The target is flagellar assembly factor FliW from Clostridia.

Target sequence: MTVDTNFEDLKTDEEKVITFINGIMGLEQYKKYLLLNHPGSDTVKWLQALNEPGIALPVADPSHFYPDYAPKISREELLKLDITSPQEAIVLCVLTISKEAKNITMNLKAPIVINPAQRLADQFIAENPEYDIRQPINITKNSDDGRCKSC

Starting minibinder: GKSSYKEENLVQIEIGNFVILGNFHYGEKSPEAVWNRFKDILAKQLSSLGISIEREEKISDKELHLYTSAGYTIIAYLDEDGKDIESVEVIQ

This is the structural model for those sequences.
């Protein structure tokens, strides 16, 4: 059913809608999203397609798990986001959650970059050969930096 | 929070046809740690482009110049507290 718990608030905050220039791979027909907080998690957020209750992607800041994450993105492609203050840009990676395999993977190869000032975003292919589309991660409530709590 | 999507400050470094986006100071507690991490990450990213850091010059605790094999000079500044990279300039 609904993936949001603040439905009435979301309908009144149209100024927070993020527009993807080309869209998320596999979901290119959906251009408009809301970035929603995940209850009980500081790490995971949801990209919820506007007016599409069944289309929502879990995302997280990759630097939380891989502090050295630094994707190389085509300058020409990135220019389409009209980023004028680089400190304001946000990088998020899509998570794949498999309850059957009891694992979570992060797509380090295809980061989403958001210009929050202009509310523009897109998904890019990073030119880093070492980045994996299914990089295993460990999300626990006791870890802020991707290290296990008993390390 | 309210629909905030600012998690960390990003540094954007333009080299040729590429932009390197990264948080080169995530979790660091001192200027020395920031610079060491910045240099480590940047060297790895440049190496995949066939570029090496040949010389560094520390102008102050808050300003670092990196001279690369491809003629790029990377100039990085820390903020007032010495905990975050405030800006990076690339000169060729």
């Amino acid at each position: 059913m609904t993936v949001d718990t603040n439905f009435e608030d979301l309908k009144t905050d149209e100024e927070k809608v993020i527009t993807f220039i080309n869209g998320i791979m596999g979901l290119e027909q959906y251009k408009k999203y809301l970035l929603l907080n995940h209850p009980g998690s500081d790490t995971v957020k949801w990209l919820q397609a506007l007016n599409e209750p069944g289309i929502a992607l879990p995302v997280a800041d990759p630097s939380h798990f891989y502090p050295d994450y630094a994707p190389k993105i085509s300058r020409e492609e990135l220019l389409k986001l009209d980023i004028t203050s680089p400190q304001e840009a946000i990088v998020l990676c899509v998570l794949t959650i498999s309850k059957e395999a009891k694992n979570i993977t992060m797509n380090l190869k295809a980061p989403i970059v958001i210009n929050p000032a202009q509310r523009l975003a897109d998904q890019f292919i990073a030119e880093n050969p070492e980045y994996d589309i299914r990089q295993p991660i460990n999300i626990t409530k006791n870890s802020d930096d991707g290290r296990c709590k008993s390390c | 929070g309210k629909s905030s999507y600012k998690e960390e400050n990003l540094v954007q470094i333009e080299i040729g046809n590429f932009v390197i986006l990264g948080n080169f100071h995530y979790g660091e507690k001192s200027p020395e740690a920031v610079w060491n991490r910045f240099k480590d990450i940047l060297a790895k990213q440049l190496s995949s482009l066939g570029i090496s850091i040949e010389r560094e010059e520390k102008i102050s605790d808050k300003e670092l110049h990196l001279y690369t094999s491809a003629g790029y000079t990377i100039i990085a500044y820390l903020d007032e507290d010495g905990k975050d990279i405030e800006s990076v300039e690339v000169i060729q």

All structures and outcomes here are computed predictions, and none has been confirmed by experiment.

## Step 1: R37K

Q: What happens with R37K, which swaps one positive residue for another in the binder's first helix?

A: The design ranks lower, and the parent stays. Lysine keeps the salt bridge to target D68 but loses arginine's packing and backbone hydrogen bond at target P67, suggesting that charge alone is not enough. Binder D40 also comes near the similarly charged D68.

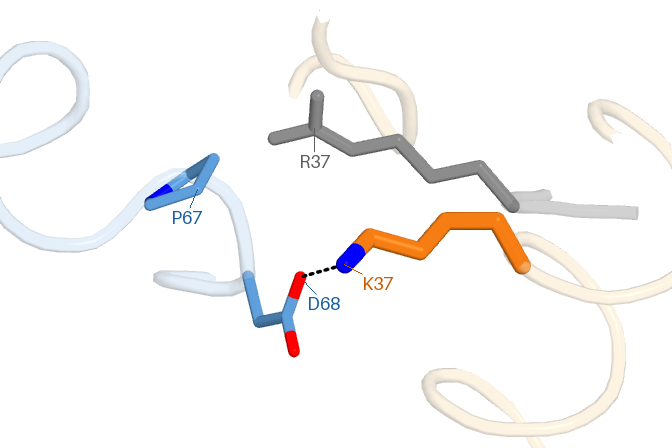
R37K beside target P67 and D68, with the old side chain gray, the new one orange and target residues blue. Only one of the repeated predictions is pictured each time, with dashes for its possible hydrogen bonds; the text follows the consensus of the predictions, so the two can differ.

## Step 2: E7A+I20V+R37V

Q: How does E7A+I20V+R37V fare, shrinking side chains in a loop, the second strand and the first helix?

A: It ranks far lower and is dropped. In the parent, E7 has no stable contact, I20 rests against target A70 and K72, and R37 holds target P67 and D68. The variant cannot be placed reliably, and no single substitution can be blamed.

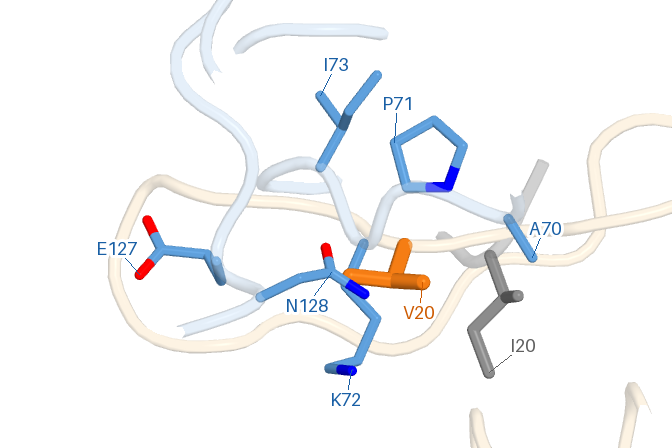
I20V, overlaid on the parent's pose, near target A70 and K72.

## Step 3: Q12R+E14Q+Q45A

Q: What about Q12R+E14Q+Q45A, spanning the first strand and first helix?

A: The predicted loss is large, so the parent stays. The original residues pack against target P86, form a salt bridge with R75, and hydrogen-bond to A70, K72 and N128, respectively. The variant's placement is uncertain, and the three effects cannot be separated.

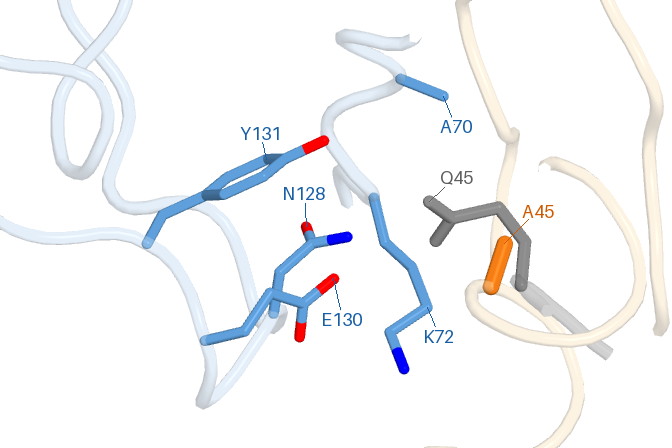
Q45A near target A70, K72 and N128.

## Step 4: Q12M

Q: What does Q12M alone do in the first strand?

A: It ranks higher and becomes the parent. Glutamine touches only target P86, whereas methionine lies along T84, S85 and P86. Its flexible, nonpolar side chain probably fits this surface more closely.

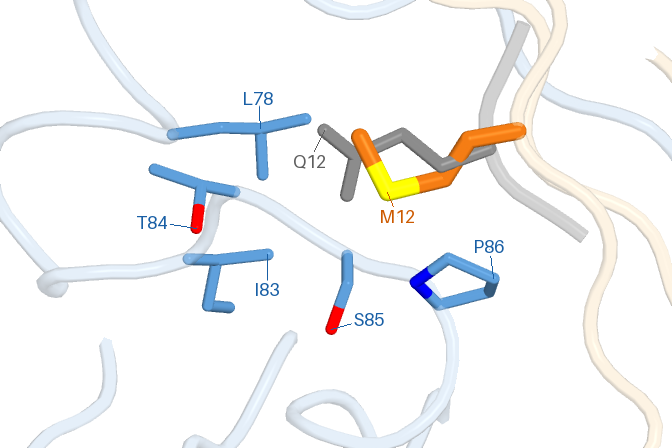
Q12M beside target T84, S85 and P86.

## Step 5: Q45N

Q: Does it matter when Q45N shortens an amide side chain in the first helix?

A: Yes, it is predicted to stabilize the complex and is carried forward. Asparagine keeps the hydrogen bonds to target K72, N128 and the A70 backbone, while its own backbone adds one to K72. The shorter reach may let the helix settle closer.

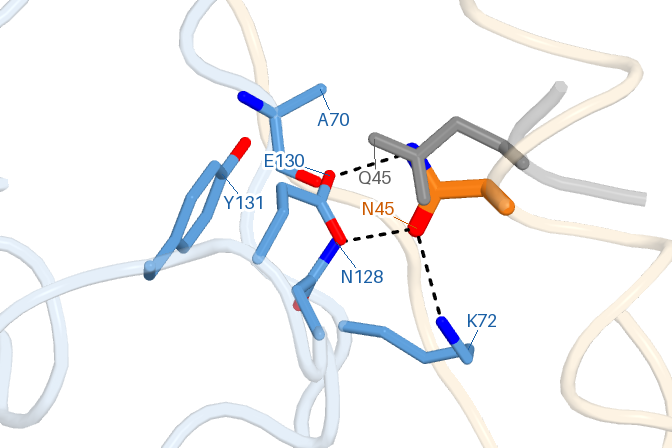
Q45N among target A70, K72 and N128.

## Step 6: L21D

Q: What follows when L21D puts an acid in the second strand?

A: The design ranks far lower and is discarded. Leucine pairs its backbone with target P71 and leans on target L78; with aspartate, no dependable arrangement emerges. Burying a charge against a nonpolar surface is the likely cost.

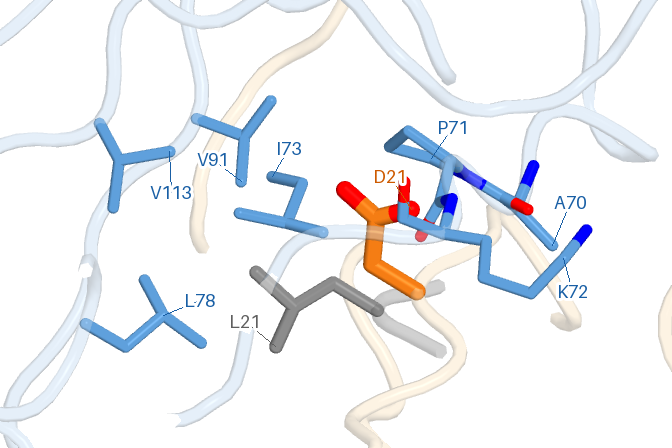
L21D, overlaid on the parent's pose, near target P71, L78 and V113.

## Step 7: F18G

Q: How does the second strand respond to F18G?

A: With a large predicted loss, so the parent stays. Phenylalanine packs against target K72 and E127, while glycine only grazes K72, I73 and R75. Binder N45 also loses its hydrogen bonds to K72. Lost packing and a floppier strand may both contribute.

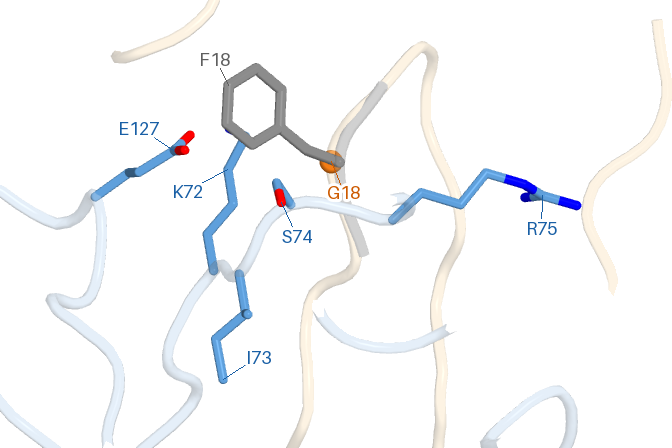
F18G near target K72, I73, R75 and E127.

## Step 8: L21E

Q: What does a longer acid do in the second strand, as L21E?

A: It is predicted to destabilize the complex greatly and is dropped. Leucine's contacts with target P71 and L78 again give way to an uncertain placement. Both acids fare badly, which points to charge or polarity more than length.

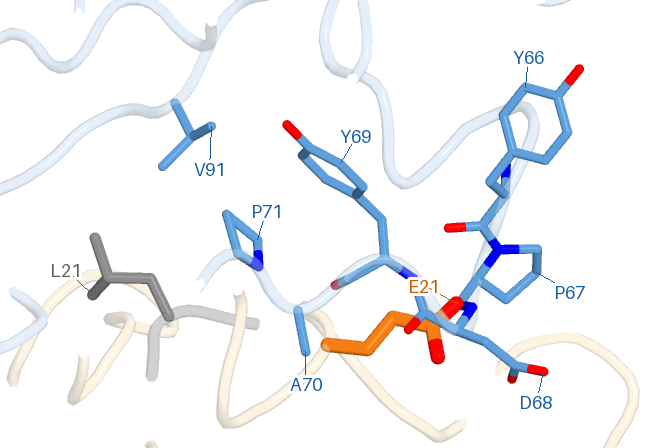
L21E, overlaid on the parent's pose, near target A70, P71 and V91.

## Step 9: Y26W

Q: What comes of Y26W, which enlarges an aromatic residue in a binder loop?

A: A predicted gain, and a new parent. Tyrosine rests on target P67 and D68; tryptophan rests on P67 and hydrogen-bonds to its backbone, plausibly anchoring the loop through the indole NH. Binder N23 meanwhile trades its hydrogen bond to target S63 for packing.

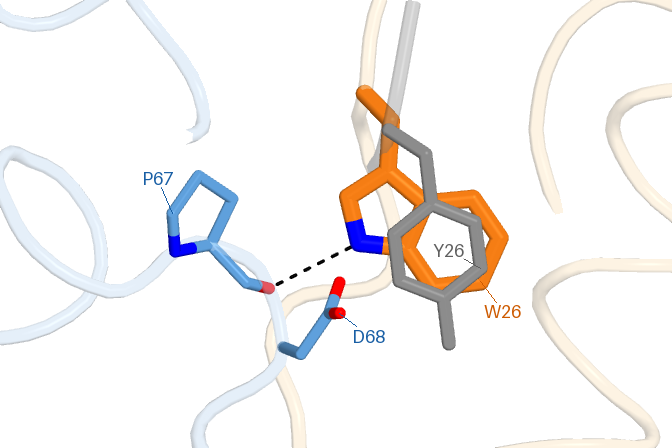
Y26W beside target P67 and D68.

## Step 10: E8S

Q: What is the effect of removing a loop charge with E8S?

A: The rank is essentially unchanged, and the parent stays. Glutamate has no lasting contact, and serine merely brushes target P86. Binder L10 gains packing against target V91, without evident benefit.

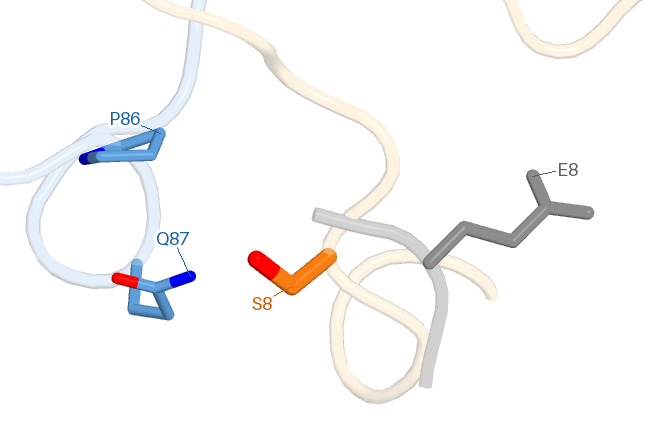
E8S near target P86 and Q87.

## Step 11: S4Y

Q: And S4Y, which adds a ring to the loop near the binder's N terminus?

A: It ranks about level and is not kept. Tyrosine reaches target K16 and L35, where serine has no steady partner. The new contacts do not explain the flat result.

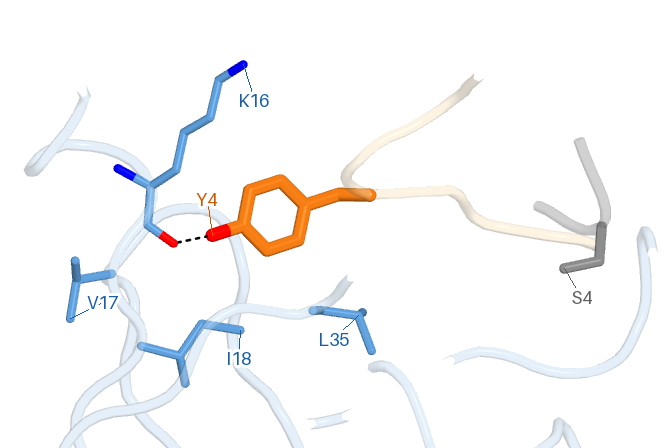
S4Y, with the parent overlaid on the new pose, near target K16 and L35.

## Step 12: I20Y

Q: How does a ring fare in the second strand, as I20Y?

A: It ranks far lower, and isoleucine stays. Tyrosine keeps the packing against target K72 but loses A70, and binder N45 loses its hydrogen bonds to both. New contacts from binder F18, L21 and W26 do not compensate. The ring probably crowds N45 away from its partners.

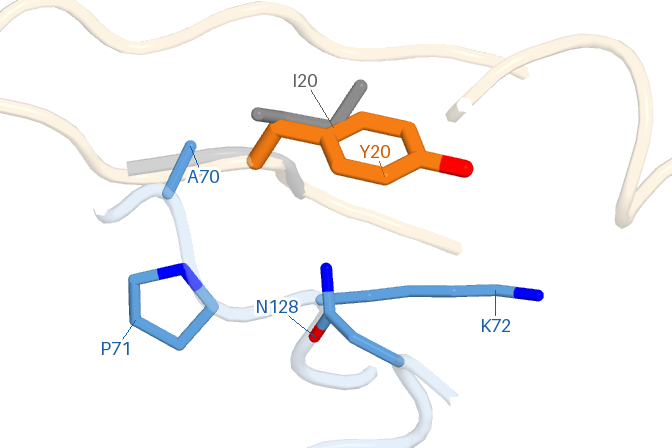
I20Y beside target A70, K72 and N128.

## Step 13: L49A

Q: What happens when L49A trims a side chain in the first helix?

A: The prediction hardly moves, and the parent stays. Leucine packs against target K72, which alanine scarcely reaches. Binder I20's packing and an N45 hydrogen bond at K72 also go, as does binder F18's contact with target E127, so these contacts appear to have some slack.

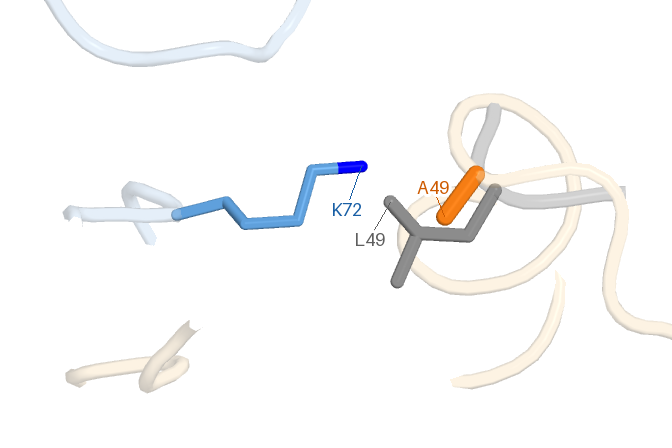
L49A beside target K72.

## Step 14: F18H+S48D+D84S

Q: What does F18H+S48D+D84S do, across the second strand, first helix and a loop?

A: It ranks higher, and all three substitutions enter the parent. Histidine replaces phenylalanine's packing with a hydrogen bond to target E127. D48 turns serine's hydrogen bond to target K72 into a salt bridge and still touches P129. It sits near the target's negative E130, but binder K44 now pairs with that residue. Position 84 makes no steady contact either way. Better polar matching may explain the gain, though no substitution is tested alone.

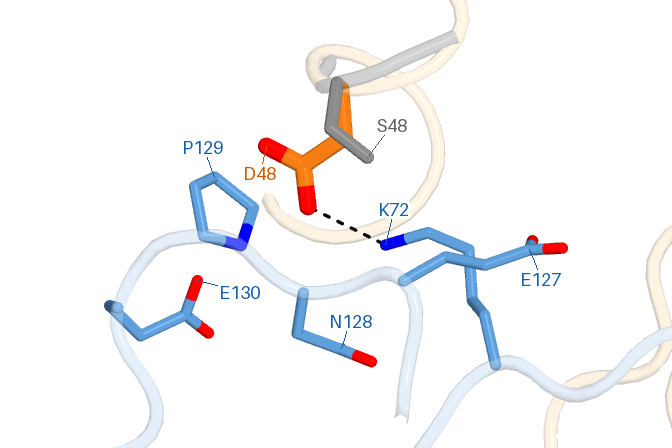
S48D among target K72, P129 and E130.

## Step 15: I41E

Q: What about another acid in the first helix, I41E?

A: It is predicted to destabilize the complex and is dropped. Both side chains lie against target D68, but glutamate brings a like charge and probably repels it. The salt bridge from binder K44 to target E130 also disappears.

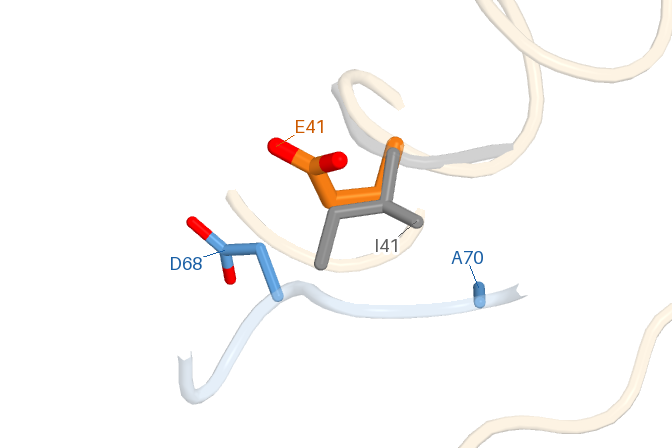
I41E near target D68 and A70.

## Step 16: F24L

Q: Does F24L, replacing a ring in a binder loop, make a difference?

A: Very little in rank, so the parent stays. Packing against target A70 gives way to a faint touch on P67. Binder L21 and W26 gain contacts while L10 and N23 lose some, perhaps evening things out.

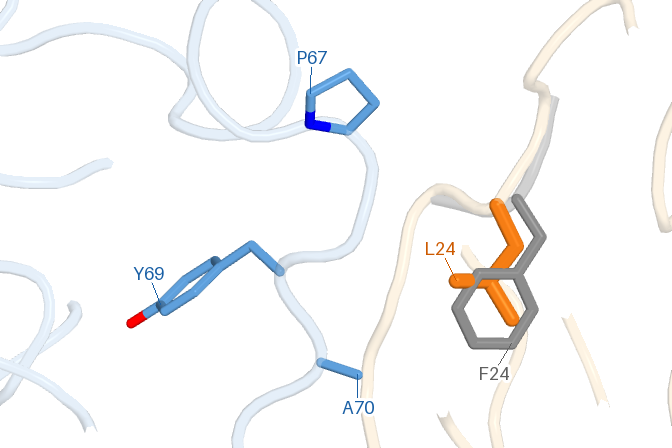
F24L near target P67, Y69 and A70.

## Step 17: V11I

Q: What does one extra carbon do in the first strand, as V11I?

A: The design ranks about the same and is not kept. Either side chain only skims target P86, so there is probably little for the added carbon to engage.

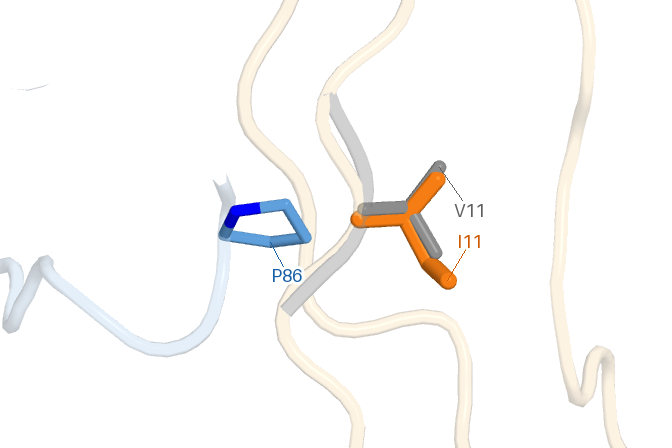
V11I near target P86.

## What the predictions favor

The best design is the one from step 14, carrying Q12M+F18H+Y26W+Q45N+S48D+D84S. It ranks far higher than the start, and its interface is predicted with confidence.

Final sequence: GKSSYKEENLVMIEIGNHVILGNFHWGEKSPEAVWNRFKDILAKNLSDLGISIEREEKISDKELHLYTSAGYTIIAYLDEDGKSIESVEVIQ

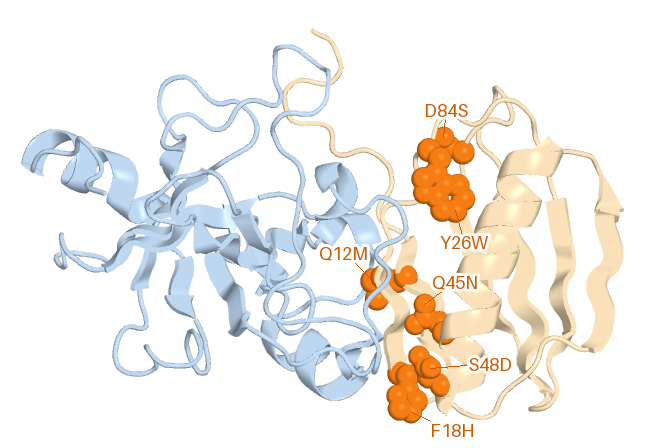
The final complex, with the target pale blue, the binder pale orange and side chains that differ from the start as orange spheres.

The modelled interface rests on backbone pairing of binder N17, V19 and L21 with target R75, I73 and P71. Along this stretch, the predictions favor nonpolar leucine at 21, compact isoleucine at 20, and a ring at 18, either phenylalanine or, as part of a combined change, histidine.

On the binder's helix, they favor arginine at 37 and an uncharged residue at 41 opposite target D68, and a short amide at 45 for target A70, K72 and N128. Aspartate at 48 appears to suit target K72, though its own contribution is unknown. On the flanks, methionine at 12 covers target T84 to P86, and tryptophan at 26 bonds to the target's P67 backbone.

The predictions disfavor acids at binder positions 21 and 41, glycine at 18 and bulky tyrosine at 20, and are largely indifferent to the substitutions tried at 4, 8, 11, 24 and 49.